Mutating a minibinder against a luciferase domain-containing protein

The target is a luciferase domain-containing protein from Bacteria candidate phyla.

Target sequence: MACARLSMAECRRSTPMSRRFRGMGKGRKTRRALERGGAGPAQQINEAVADWPSVRITPMFGRWGYFVGETLFACFPLRQKERDLWVRLTPDDQRRALVDTRIRPHRRFSRRGWVELDVEGAEDLGRAVRWLRRAYAAATRRPPDATAADR

Starting binder: DRIDRLFRRFVRFLASGRGLRNLPPAIRREAVQFEGRFLLDEIDELIRRTTDPAERRRYRRIRRLLREAVAAAVSGRDARPALERILRRFER

This is the structural model for those sequences.
Amino acid sequence: MACARLSMAECRRSTPMSRRFRGMGKGRKTRRALERGGAGPAQQINEAVADWPSVRITPMFGRWGYFVGETLFACFPLRQKERDLWVRLTPDDQRRALVDTRIRPHRRFSRRGWVELDVEGAEDLGRAVRWLRRAYAAATRRPPDATAADR
Amino acid sequence: DRIDRLFRRFVRFLASGRGLRNLPPAIRREAVQFEGRFLLDEIDELIRRTTDPAERRRYRRIRRLLREAVAAAVSGRDARPALERILRRFER
């Protein structure tokens, strides 16, 4: 990705996933289309979760934000140089995830169940989707006042 | 400085308003609170590790302005005045 302007493609990677990715036919509009090859990790993640009930995928502050209802359960960088998926897990699932040395405590939000894992290739995607599903499930069960985070 | 770059990204996105204004209010609040808390934690760590009193005071002022900007954005109010003051502090 060349230019880091916020006016257009930065939040949506104006040229990062090539010229045809400027906010058109991809994650947001293509709920069922699974493209093989060419697609970068963010697009593959977006396509993998797009059909989950009540999922909303929206850019936020340089990352894709993954919401179920009004609750953020994961995010992934928009920029191609960054590949760290962040997911929020229950304490038990976080403990299980951290047994895998490719998964690490979140640099700031580990106490709230967040972990980080890199998604660079196809073998990473399967792992990512498994933990994304756990994060999704945790978010649907979390009490509403815990998600309102207005403290 | 990595914090400065992240901070400028956050500030520019809030100032643009384009993506945030079209989100449902609860989604906007969640997104702003998540990133704001991340940046506030980053600034708190900088303050804790900074020994120069003038730099520490500068980071405290930036933290206060960031809190104002986050509160404005969460409520849907205009965050630009606080954000512009933050940006001027980085240029000095």

All structures and effects on binding described here were predicted by computation, and none was measured.

The first variant, R37G in the binder's second helix, sent computed binding sharply down. R37 had rested against the target's F109 and R112, despite the like charges of R112 and R151 nearby. With glycine, the binder could not be placed reliably. Losing the long side chain probably uncovered F109, and glycine may also have weakened the helix.

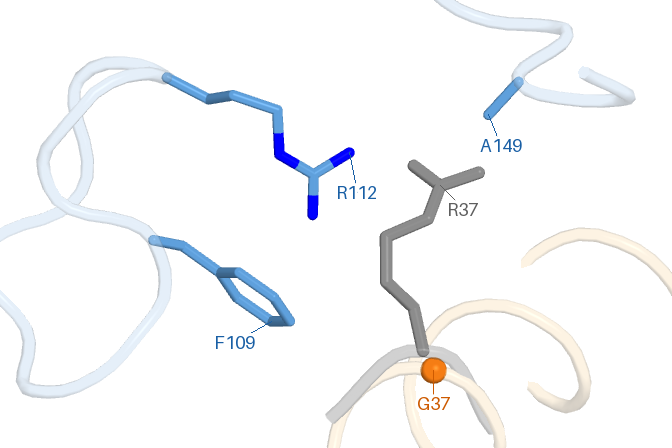
R37G near the target's F109, R112 and A149, with the old side chain in gray, the new residue in orange and the target's residues in blue. Each close-up shows one of several predicted models, with close polar atoms joined by dashes; the text goes by what most predictions agree on, which may be fewer bonds.

With R18S/F38A on the starting design, the modelled interface deteriorated badly. The binder's loop residue R18 had no consistent contact, whereas F38, in helix 2, lay against the target's W86 and H106 through F109. No dependable pose remained. Removing that ring was the likelier cause, though the mutations were not tested separately.

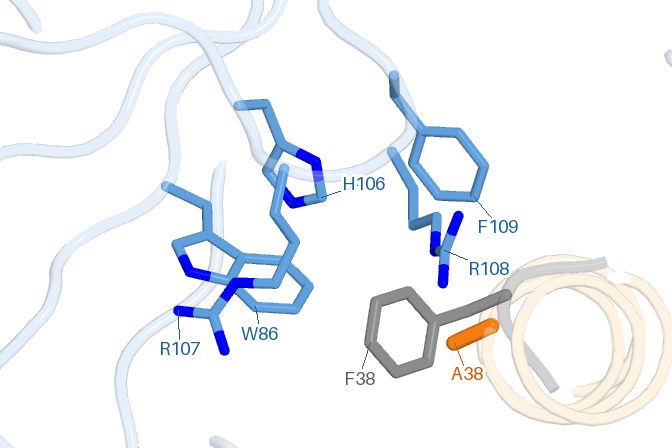
F38A beside the target's W86 and H106 through F109.

E30I also took computed binding far below the start. E30, in helix 2, had packed against the target's F67 and L72 and hydrogen-bonded to the L72 backbone. Isoleucine cannot make that side-chain bond, which may explain why the binder's placement became uncertain despite the hydrophobic neighbors.

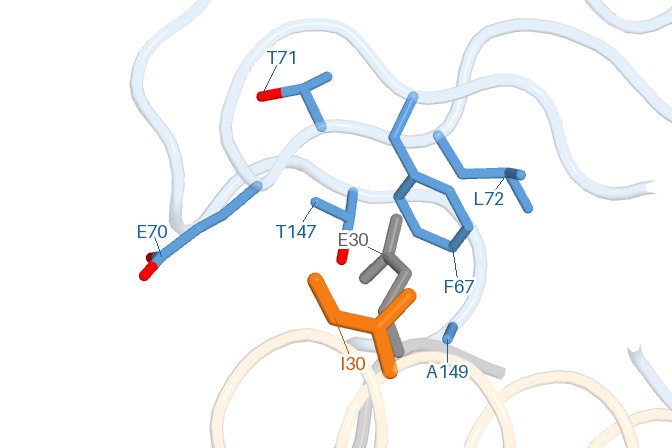
E30I with the target's F67, E70, T71 and L72.

Q33L improved the modelled interface and became the running best. Q33, in helix 2, had only grazed the target's A149, and leucine made no lasting contact in this model. However, the binder's E30 gained packing and a salt bridge with the target's R151. The benefit may have been indirect, perhaps through leucine's preference for helices.

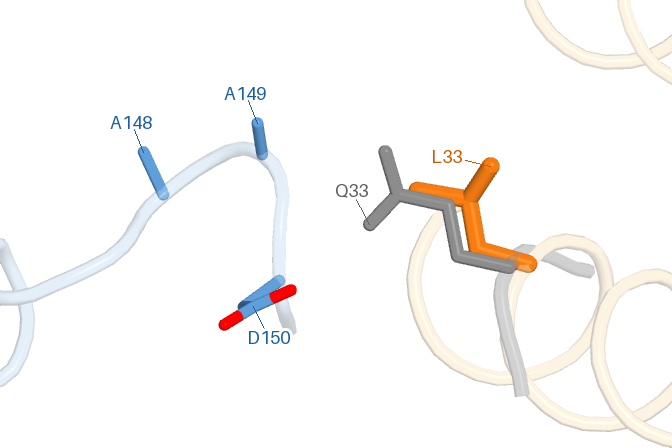
Q33L near the target's A148, A149 and D150.

Adding F34H/L39V to the Q33L design made computed binding drop steeply. Both sit in helix 2, where L39 only brushed the target's F61 but F34 nestled among its M60, L72, C75, W86, F109 and W114. The variant had no convincing pose. A polar histidine probably suited that greasy pocket poorly, although valine, a weaker helix former, could have contributed.

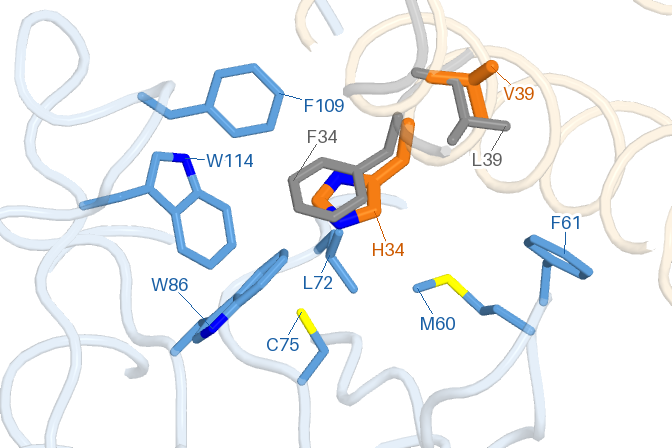
F34H/L39V with the target's M60, F61, L72, C75, W86, F109 and W114.

F10I/A31L left the modelled interface much worse than the running best. F10, in helix 1, had leaned on the target's F61, and A31, in helix 2, on its M60. The new pose was too uncertain to interpret. Leucine may have crowded a spot sized for alanine, isoleucine may have covered F61 less well, or both.

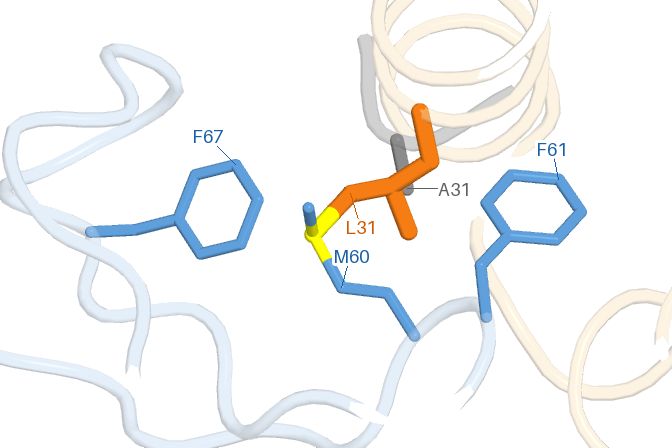
A31L beside the target's M60, F61 and F67.

Under E35L, computed binding went down a long way. Leucine touched the target's M60 and F61, just as glutamate had from this helix 2 position. Elsewhere, the binder's F34 lost the target's C75, and F38 lost its R107. The replacement may have unseated the two rings, though those changes hardly explained so large a drop.

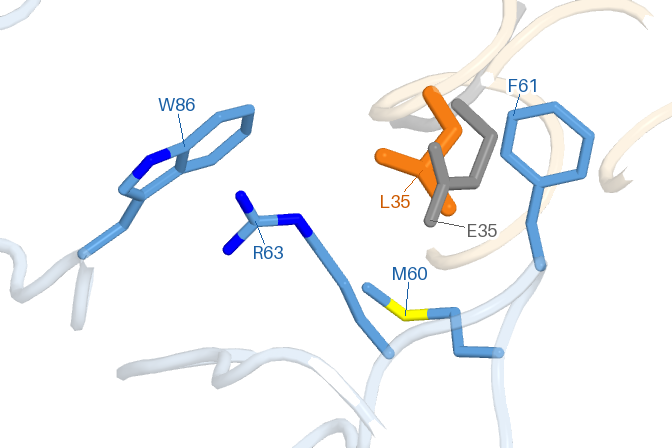
E35L with the target's M60, F61, R63 and W86.

For L6A/I27E, the modelled interface deteriorated severely. The binder's L6, in helix 1, had scarcely reached the target's F61, while I27, early in helix 2, packed against its R56, F67 and E70. No reliable pose emerged. Putting an acid beside the target's F67 ring and acidic E70 was a plausible cause, but was not isolated.

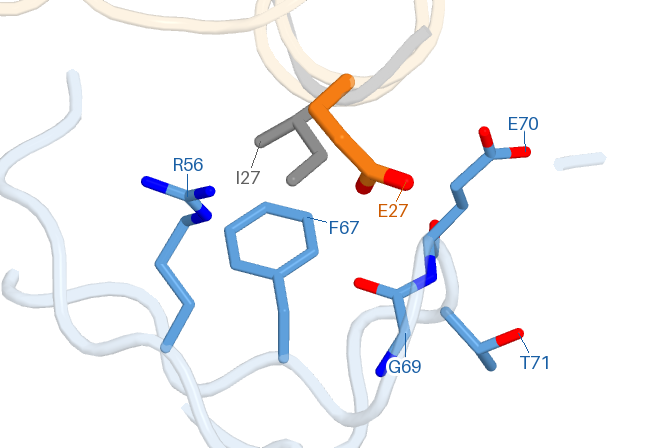
I27E near the target's R56, F67 and E70.

Next came F38H/L39D, and computed binding fell heavily. The binder's F38 had covered the target's W86 and H106 through F109, with L39 at the edge of its F61, and the variant could not be positioned with confidence. Histidine offers less hydrophobic surface than phenylalanine, and aspartate tends to destabilize the middle of a helix, so either could have mattered.

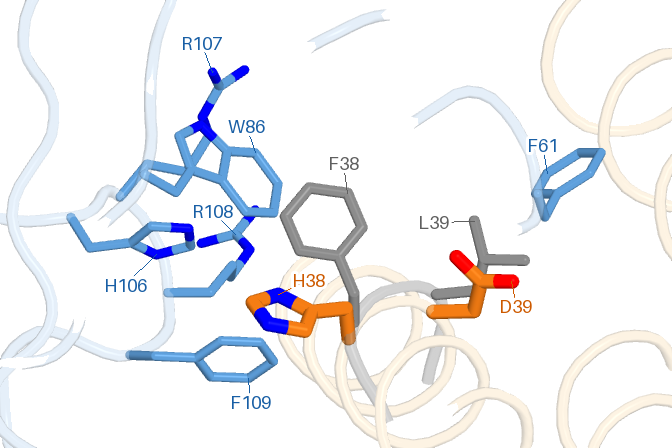
F38H/L39D with the target's F61, W86 and H106 through F109.

With I27V/D41E, computed binding went up, making Q33L/I27V/D41E the running best. In helix 2, valine kept the target's F67 and E70 but let go of R56, while the longer acid at 41 reached its F109 as well as R108. The pose shifted, and the binder's L14 gained contact with the target's F61. A smaller hydrophobe and a longer reach may both have helped, but neither could be credited alone.

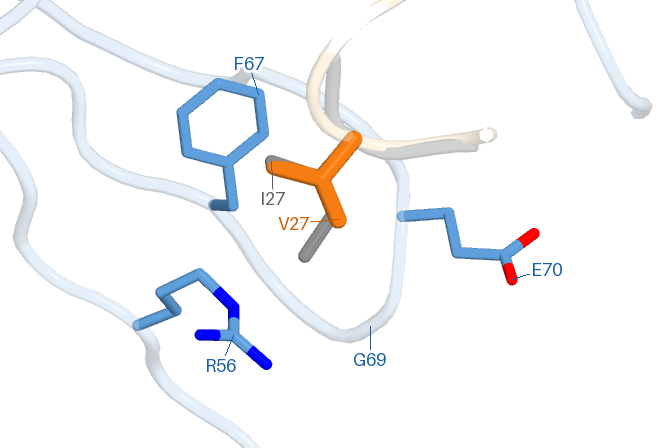
I27V beside the target's R56, F67, G69 and E70.

L6A/F38Y left computed binding about level with the new running best, which was kept. Neither leucine nor alanine at binder position 6 held a contact. Although the pose moved, Y38 retained the target's W86 and H106 through F109, suggesting that the site could accommodate a hydroxyl on the six-membered ring.

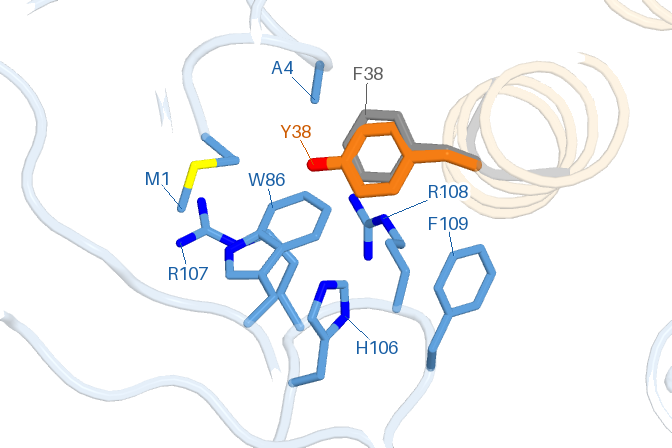
F38Y with the target's W86 and H106 through F109.

The modelled interface was essentially unchanged by L46A, which was not carried forward. This helix 2 position had no persistent target contact before or after. The binder's L14 and L20 lost the target's F61, while R9 gained it and E35 gained M60. Contacts around F61 could apparently be traded at little cost.

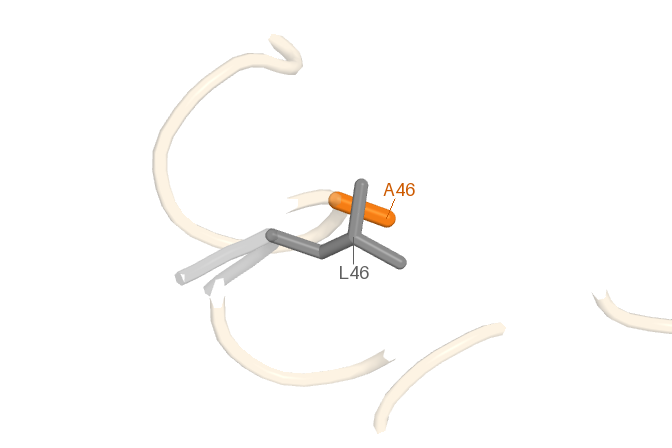
L46A, with no target residue close enough to be drawn.

E42V brought computed binding down. E42, in helix 2, had formed a salt bridge with the target's R108, which valine barely reached. The pose shifted, contacts around the target's M60 and F61 were reshuffled, and the binder's E30 lost its hydrogen bond to the target's L72. The charge pair probably helped hold the helix in position.

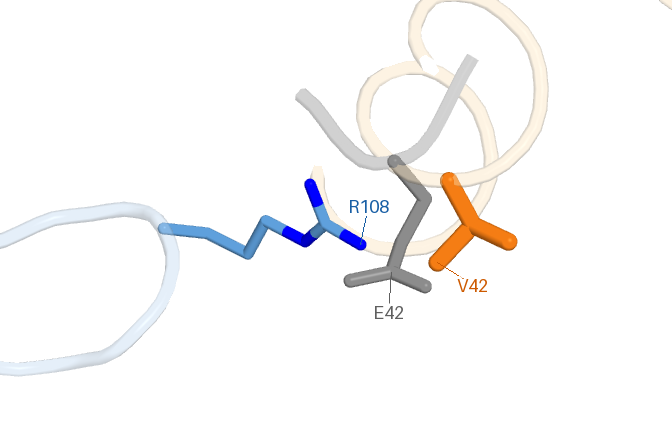
E42V next to the target's R108.

S16T/F38Y made little difference to the modelled interface, so the running best stood. Position 16, in helix 1, had no regular contact as serine or threonine. Y38 again kept all of phenylalanine's partners, although the binder's E45 lost contact with the target's R108. Tyrosine looked tolerated, with no evident advantage.

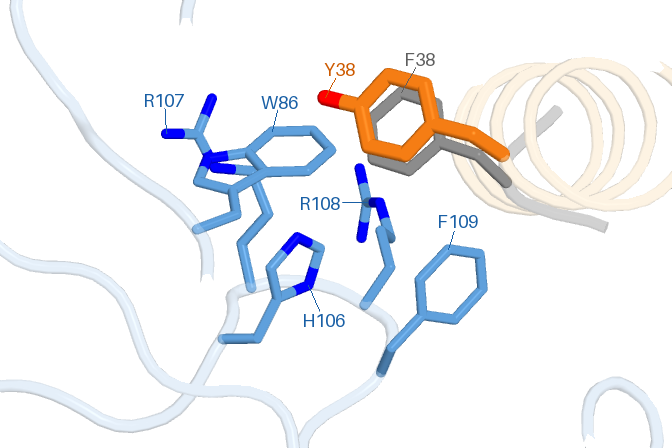
F38Y against the target's W86 and H106 through F109.

After E35G, the modelled interface deteriorated. Glutamate had packed against the target's F61, and glycine hardly touched it. As the pose shifted, the binder's L20 lost the target's F61 and E41 lost F109, while F13 gained M60. Since leucine had also fared badly here, the position seemed to favor glutamate's combination of length and a polar tip.

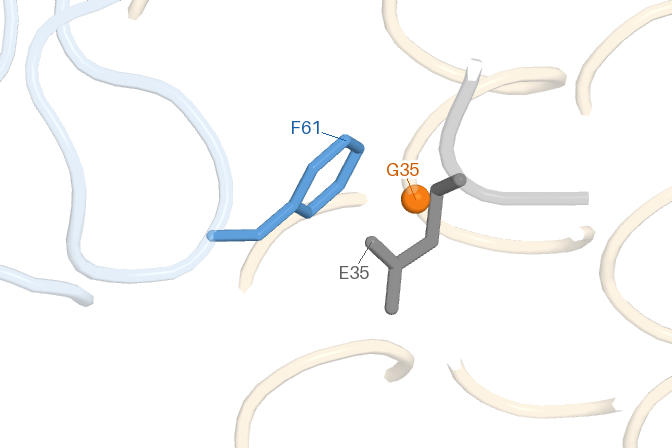
E35G beside the target's F61.

Combining L6A/E42V drove computed binding far below the running best. The binder's position 6 still had no stable contact, and V42 again lacked the salt bridge to the target's R108. In the shifted pose, the binder's L14 and L20 lost the target's F61 and E41 lost F109, while R9 gained F61 and E35 gained M60. The contacts did not clearly explain why this was worse than E42V alone, especially as L6A had been tolerated alongside F38Y.

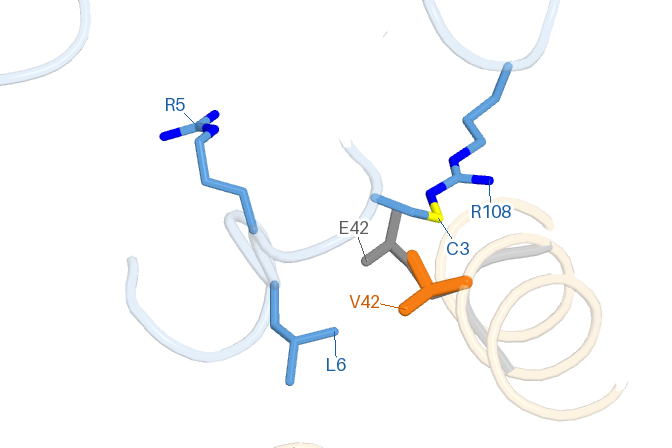
E42V with the target's R108, C3, R5 and L6.

A26H/E30H caused a large deterioration in the modelled interface. In helix 2, A26 had sat against the target's E70, and E30 had touched its F67 and L72 and bonded to the L72 backbone. The variant had no trustworthy pose. As with E30I, losing that bond was a plausible cause, though the added bulk at 26 might also have interfered.

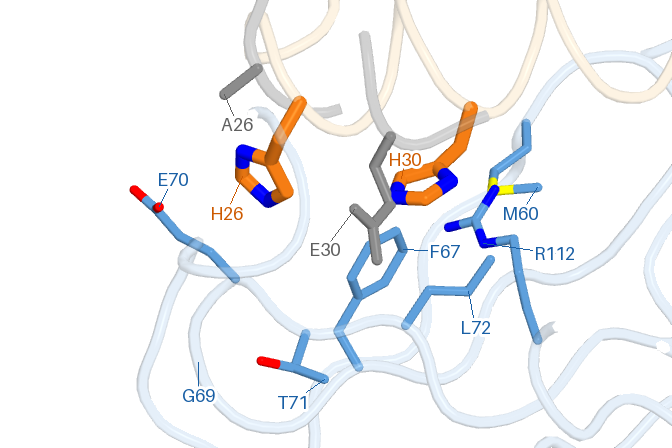
A26H/E30H near the target's F67, E70, T71 and L72.

The best design overall carried I27V/Q33L/D41E, and its computed binding was far above the start. In its confidently predicted complex, the binder's L33 did pack against the target's A149, while the earlier salt bridge from E30 to the target's R151 was absent.

Final binder: DRIDRLFRRFVRFLASGRGLRNLPPAVRREAVLFEGRFLLEEIDELIRRTTDPAERRRYRRIRRLLREAVAAAVSGRDARPALERILRRFER

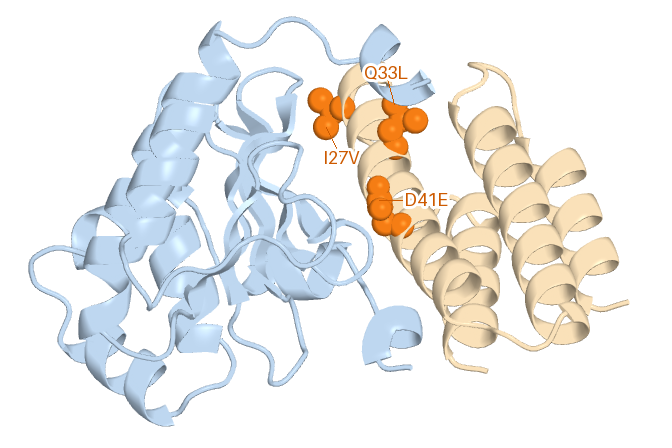
The final complex, with the target in pale blue, the binder in pale orange and the side chains that differ from the start as orange spheres.

For this target, the predictions favored an interface carried mainly by binder helix 2. F34 filled the hydrophobic pocket around the target's M60, L72 and W86, and phenylalanine or tyrosine at 38 covered its W86 and H106 through F109. Glutamate was preferred at 30 for the target's L72 backbone, at 35 beside its F61, and at 42 for the salt bridge to its R108. The long side chain of R37 was worth keeping against the target's F109. Leucine at 33 helped, as did valine at 27 together with glutamate at 41. The binder's F10, F13, L14 and L20 supplied hydrophobic cover for the target's F61.

The predictions argued against glycine at 35 or 37, and against swapping the glutamates at 30, 35 or 42 for hydrophobic residues. On the weaker evidence of paired mutations, they also disfavored histidine at 30, 34 or 38, alanine at 38, an acid at 27, and larger side chains in place of A26 or A31.